Engineer: A methionine sits on one helix of our target, a bacterial Roadblock/LAMTOR2 domain-containing protein, with leucines and a tyrosine nearby.

The target sequence is: MALFLNEKVYGVLKEDLHDFLDNSEANAVMLCDRGGNIIVHNGDSVNESADLISALVAGAFAATKELAAVLGEEEFTAIFHQGQNTSIFISAVGEEVLLLALFDYNTTAGLVKMYALNTINKIRGVFTDVEINSPDMKSDDPTASFVISKGPIFKEGD

The starting binder, a 65-residue minibinder, is: MEEYKKKMEELIEKSKGDEELNKQLKAMYEVFKEFIEDGESDEDLRELADYFFDAFEEFEEKRNQ

This is the structural model for those sequences.
């Protein structure tokens, strides 16, 4: 299943992630699919390692789904890892997307989590519209004359 | 929810002598109110309230040390 983003949708998502960084004081934020492919990112700390970070995050989230099954939960919706220098918050955005945020001691986990939930609430509808517009290869719908297909969204150099 | 709102407003009033804390608490309270207006579940609202109170205590502990 592929997510198709046009430039308008990409711009809206990037602006919402920018607002998240400003409000939460996190260092970086990214949206990726459950396979670890980056959709959109913002902030300085996801530069040259972004693809590896997203892949590891997706794997970690999948592992916690297995843990949830053992405990009788359907899915844990979020993961928080506290590091010496950097902390990571990861949360589901619907069924197909993850939001992850990187932050340090200049903010608190509470503030990051609050603005992450707020941001997820704002952007959830974007991904619902994409699914409604049918990425399942029924692309001959005359009312949807264009499907703007861009490759995976990468930072500069991909 | 009434108890949480009252406590949040109380802490915001107490924080008026600390510009940075006051600004952050006001911002967090606006997020909480937005969730109420959006009709979010009581469980989500309680979770947000806990985040507010935890952030306040963390901030206060840093200041007092």
């Amino acid at each position: 299943m592929a997510l198709f983003l046009n430039e308008k949708v990409y711009g809206v998502l990037k602006e919402d992630l920018h607002d998240f960084l400003d409000n939460s004081e996190a260092n970086a934020v990214m949206l990726c699919d459950r396979g670890g492919n980056i959709i959109v990112h913002n902030g300085d700390s996801v530069n040259e390692s972004a693809d590896l970070i997203s892949a590891l995050v997706a794997g970690a989230f999948a592992a916690t789904k297995e843990l949830a099954a053992v405990l009788g939960e359907e899915e844990f919706t979020a993961i928080f890892h506290q590091g010496q220098n950097t902390s990571i918050f990861i949360s589901a955005v619907g069924e197909e997307v993850l939001l992850l945020a990187l932050f340090d001691y200049n903010t608190t986990a509470g503030l990051v989590k609050m603005y992450a939930l707020n941001t997820i609430n704002k952007i959830r509808g974007v991904f619902t519209d994409v699914e409604i517009n049918s990425p399942d290869m029924k692309s001959d719908d005359p009312t949807a004359s264009f499907v703007i297909s861009k490759g995976p969204i990468f930072k500069e150099g991909d | 929810m009434e108890e949480y709102k009252k406590k949040m407003e109380e802490l915001i009033e107490k924080s008026k002598g600390d510009e940075e804390l006051n600004k952050q608490l006001k911002a967090m309270y606006e997020v909480f109110k937005e969730f109420i207006e959006d009709g979010e579940s009581d469980e989500d609202l309680r979770e947000l309230a806990d985040y507010f109170f935890d952030a306040f205590e963390e901030f206060e502990e840093k200041r007092n040390q």

Analyst: That methionine is the target's Met114. All structures and binding effects here are computed, with nothing measured. The starting binder, our initial working design, has no reliable pose.

Engineer: What do M28V and F32I do, on the binder's second helix?

Analyst: The modelled interaction gets weaker. Both edits bring in smaller, branched side chains, but neither version docks convincingly, so contacts cannot say why. We keep the start.

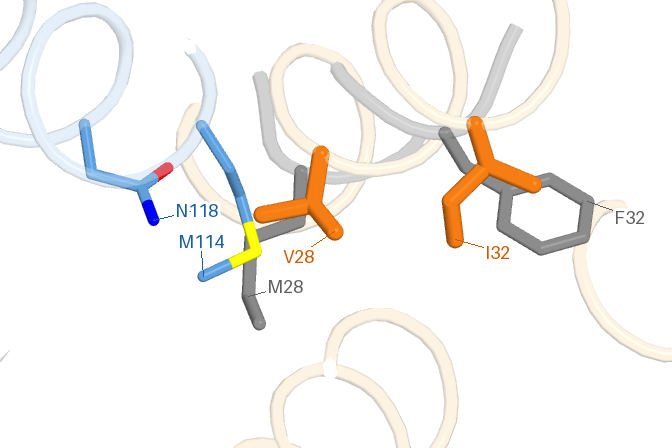
M28V and F32I near target Met114 and Asn118, with the old binder overlaid on the new pose, old side chains gray, new ones orange and target residues blue. The close-ups each come from a single predicted structure, whose polar contacts are dashed; the text follows the consensus of the predictions, so the two can differ.

Engineer: And F35Y on the second helix, with Y51S on the third?

Analyst: This mutant also weakens the modelled interaction. One position gains a hydroxyl and the other loses its ring, but there is still no trustworthy pose to interpret. Neither edit stays.

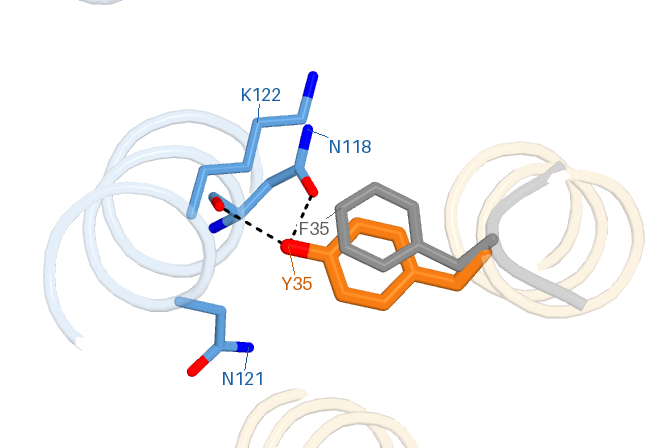
F35Y near target Asn118, Asn121 and Lys122, with the old binder overlaid on the new pose.

Engineer: What about K6R and Q24K?

Analyst: The modelled interaction gets much stronger. Binder Lys24, on the second helix, forms a salt bridge with target Glu25, while Arg6 on the first makes no lasting contact. The charge pair may help settle the pose, though the edits are not separated. This becomes the working design.

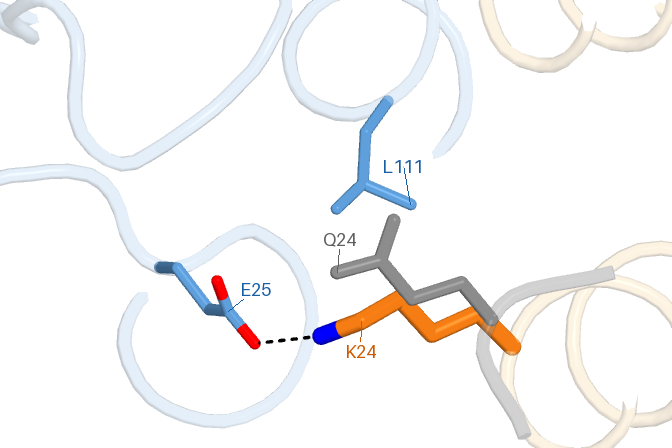
Q24K with target Glu25 and Leu111.

Engineer: Suppose we add F32V, E40A, Y51L and F52V.

Analyst: The modelled interaction weakens sharply. Binder Phe52 rests against target Met114, whereas valine only grazes it. Leu51 keeps the tyrosine's contacts with target Lys113 and Met114, and position 32 stays marginal. Ala40, in the binder's loop, gives up a salt bridge to target Arg124, and three contacts elsewhere go. Shrinking three aromatics may hollow out the binding face. We discard all four.

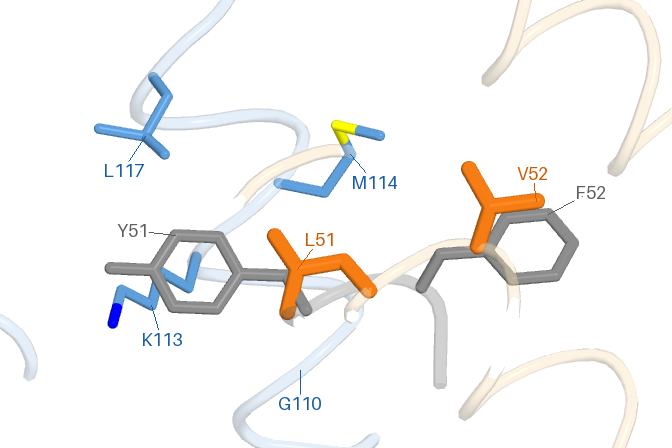
Y51L and F52V with target Gly110, Lys113, Met114 and Leu117.

Engineer: How do K14A, A27H, E47Q and F59M fare?

Analyst: They give a stronger modelled interaction, and all four enter the working design. Binder Ala27 hardly reaches target Tyr115, but histidine both lies against it and hydrogen-bonds to it, a plausible source of the gain. Gln47 keeps its contact with target Leu117, Met59 loosens against target Thr108, and position 14 stays off the interface. Binder Ala55 picks up target Leu111, and Glu40 a hydrogen bond to target Asn121, while Glu58 loses one to the target backbone.

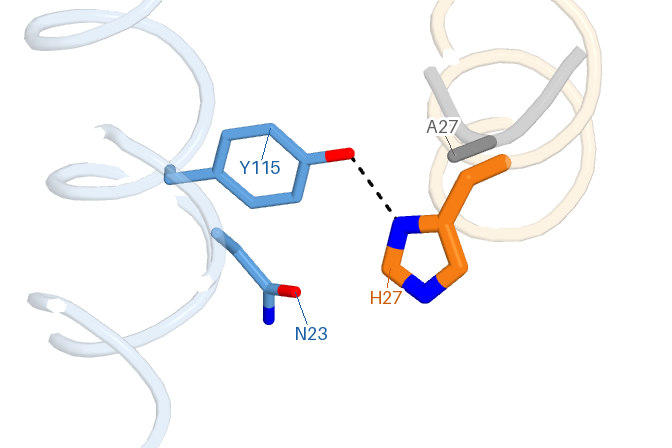
A27H with target Asn23 and Tyr115.

Engineer: What happens with F35L and M59I?

Analyst: The modelled interaction becomes far weaker, so both are dropped. Binder Phe35 spans target Leu117, Asn118 and Asn121, while leucine reaches only Asn121. Ile59 loses the methionine's faint touch on target Thr108, and binder Glu58 loses its hydrogen bond there. The ring's breadth probably matters on this stretch of helix.

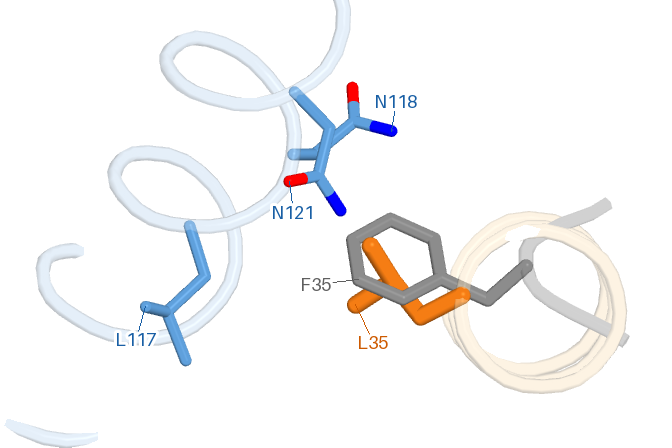
F35L with target Leu117, Asn118 and Asn121.

Engineer: And E40A together with L48F?

Analyst: The modelled interaction strengthens, making this the working design. Binder Phe48, on the third helix, meets target Met114 and Leu117 as leucine does, perhaps filling the space better. Ala40 surrenders the links to target Asn121 and Arg124, so those appear dispensable. Binder Lys24 gains contact with target Leu111 and His27 with target Asn23, while Val31 leaves Met114.

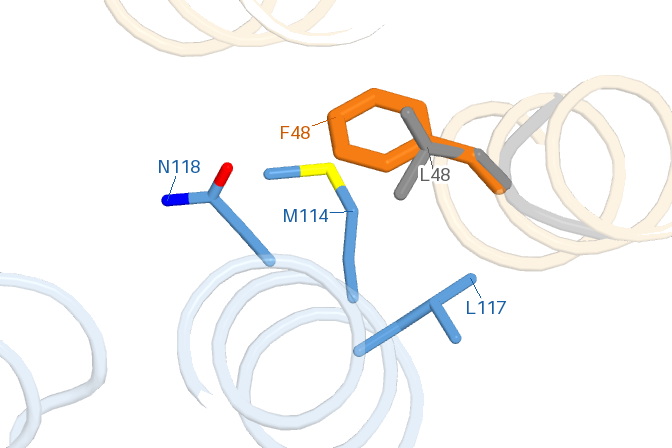
L48F with target Met114, Leu117 and Asn118.

Engineer: What do you see for V31P and Y51M?

Analyst: A much weaker modelled interaction, with no dependable pose. In the working design, which we keep, Val31 touches target Asn118 and Tyr51 covers target Lys113, Met114 and Leu117. Proline tends to disrupt a helix, but losing the ring could contribute too.

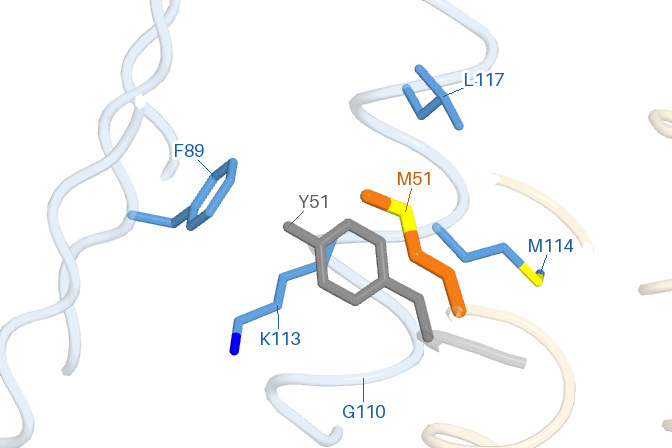
Y51M with target Phe89, Gly110, Lys113, Met114 and Leu117.

Engineer: How about K7R and E34Q?

Analyst: The modelled interaction is essentially unchanged. Neither binder position, on the first and second helices respectively, holds a contact with the target before or after. The working design stays.

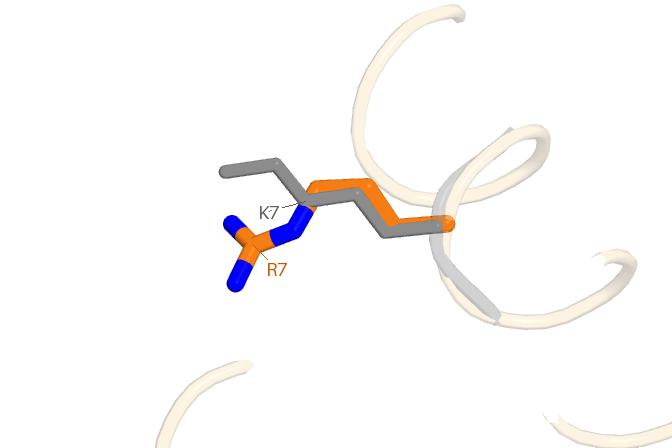
K7R, with no target residue near enough to draw.

Engineer: What comes of F48Y and M59F?

Analyst: The modelled interaction falls off steeply, and neither is kept. Binder Tyr48 still meets target Met114 and Leu117, but its hydroxyl may be unwelcome among these greasy side chains. Binder Met59 now lies against target Leu111, whereas phenylalanine merely brushes Thr108. Binder Lys24 also leaves Leu111, and Glu58 trades its hydrogen bond with Thr108 for one to the backbone of target Ala109.

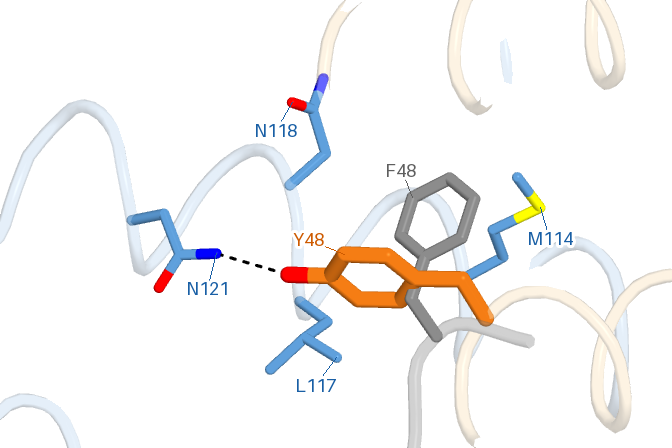
F48Y with target Met114, Leu117, Asn118 and Asn121.

Engineer: And two acids, K24E and F35D?

Analyst: They weaken the modelled interaction, so we leave them out. Binder Glu24 stays on target Leu111 but swaps a hydrogen bond to the Asn23 backbone for one to Tyr115. Binder Asp35 hydrogen-bonds to target Asn118 yet abandons Leu117 and Asn121, and Phe48 loses Leu117 too. The new polar bonds seem a poor exchange for that packing.

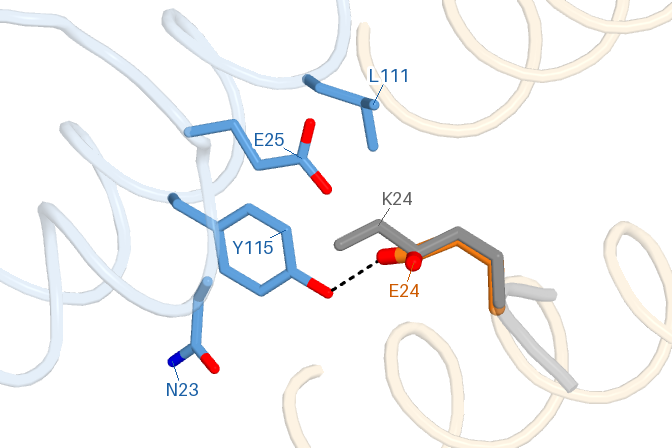
K24E with target Asn23, Glu25, Leu111 and Tyr115.

Engineer: What of K24R, F48T, F52Q and E58Q?

Analyst: The modelled interaction is far weaker, and the mutant is set aside. Binder Arg24 adds a salt bridge to target Glu25 and a hydrogen bond to Tyr115, while Gln58 preserves the glutamate's contacts. However, Thr48 loses target Leu117, and binder Met28 loses target Leu111. Thr48 and Gln52 still touch target Met114, but polar groups probably cover it less favorably than two rings.

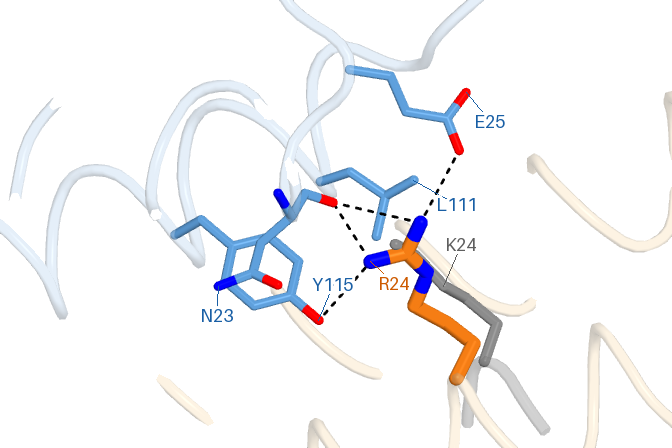
K24R with target Asn23, Glu25, Leu111 and Tyr115.

Engineer: What about F35S with F52M?

Analyst: The pair greatly weakens the modelled interaction and is not retained. Binder Ser35 holds none of the ring's contacts, and Met52 only skims target Met114. Binder Val31 and Phe48 gain some packing, but His27 leaves target Asn23, and binder Glu20 approaches the like charge of target Glu25. Again, lost aromatic coverage is a likely cause.

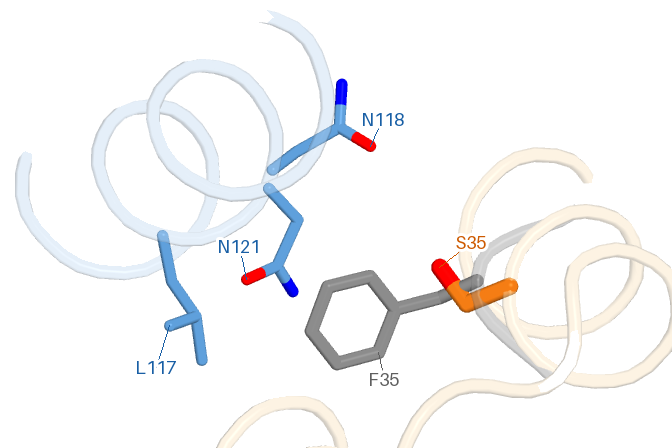
F35S with target Leu117, Asn118 and Asn121.

Engineer: And D44T with A55V, both on the third helix?

Analyst: Here the modelled interaction suffers a large drop, so the working design stands. Binder position 44 is peripheral either way. Val55 meets target Gly110 and Leu111 as alanine does, but its bulk may wedge the helices apart. Consistent with that, binder His27, Met28 and Phe52 each lose a contact, and Glu20 nears target Glu25.

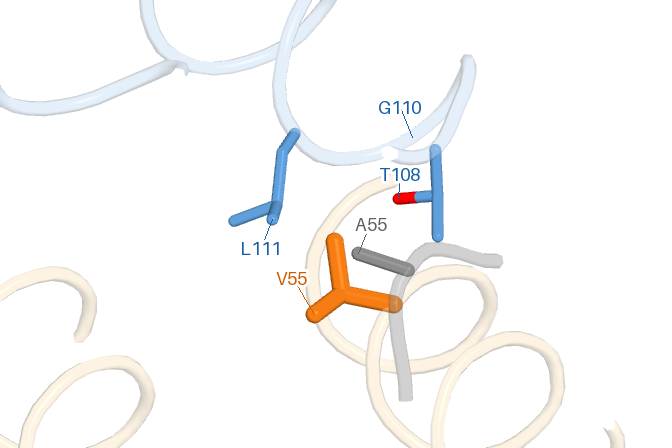
A55V with target Thr108, Gly110 and Leu111.

Engineer: How does the mutant with V31L and E58S do?

Analyst: Its modelled interaction is much weaker, and we pass over it. Binder Glu58 hydrogen-bonds to target Thr108 and the Gly110 backbone, and serine, presumably too short, makes neither bond. Leu31 adds contact with target Tyr115, and Lys62 gains a bond to the target backbone. But binder Phe52 slips off target Met114, and Glu20 again approaches target Glu25.

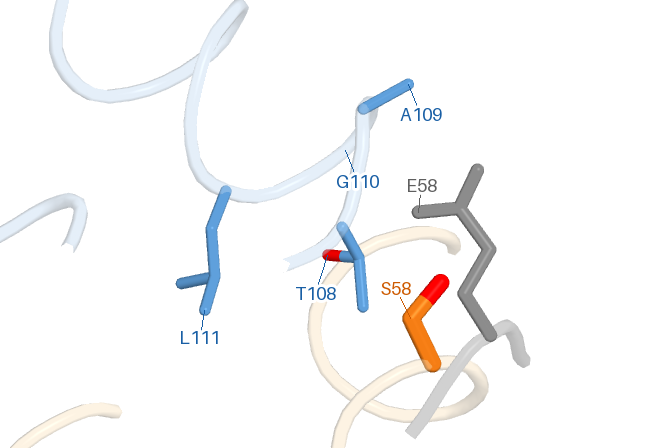
E58S with target Thr108, Ala109, Gly110 and Leu111.

Engineer: And K5I, L11N, E37A and Y51D?

Analyst: Together they make the modelled interaction far weaker, and none is adopted. The first three positions stay clear of the target, though Asn11 could disturb the binder's own fold. Binder Asp51 keeps target Lys113 and Met114 but exchanges Leu117 for Gly110, putting a charge against a largely nonpolar patch. Binder Lys24 and His27 each lose packing too.

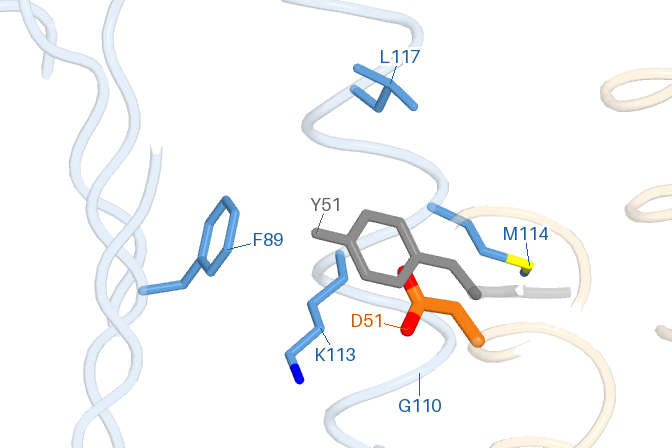
Y51D with target Phe89, Gly110, Lys113, Met114 and Leu117.

Engineer: Which design comes out best overall?

Analyst: The one carrying K6R, K14A, Q24K, A27H, E40A, E47Q, L48F and F59M. Its modelled interaction is much stronger than the start's, and its interface is confidently predicted.

Its sequence is: MEEYKRKMEELIEASKGDEELNKKLKHMYEVFKEFIEDGASDEDLRQFADYFFDAFEEMEEKRNQ

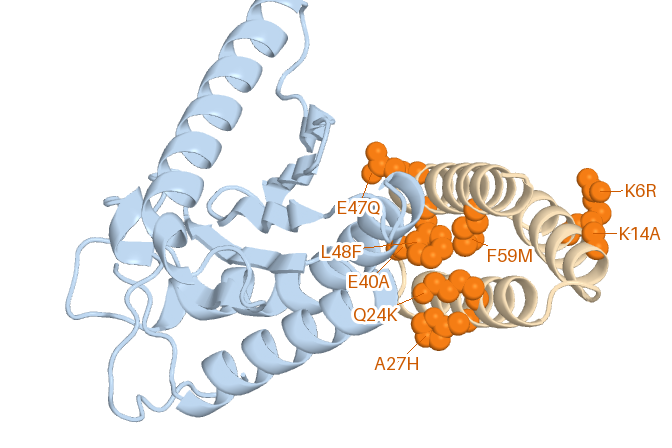
The final complex, with the target pale blue, the binder pale orange and side chains that differ from the start as orange spheres.

Engineer: So what does this target want from a binder?

Analyst: The predictions favor two helices covering target Leu111, Met114 and Leu117. On the binder, that means aromatic Phe35, Phe48, Tyr51 and Phe52, flexible Met28 and Met59, compact Val31, and a small Ala55 against target Gly110.

Around that core, they favor binder His27 against target Tyr115 and Lys24 bonding to the backbone of target Asn23. Binder Glu58 and Lys62 supply long polar side chains that reach target Thr108 and the nearby backbone.

Since the edits come in groups, individual preferences remain inferences. The predictions argue against shrinking the aromatics or making them more polar, enlarging position 55, shortening position 58, or placing proline in a contact helix.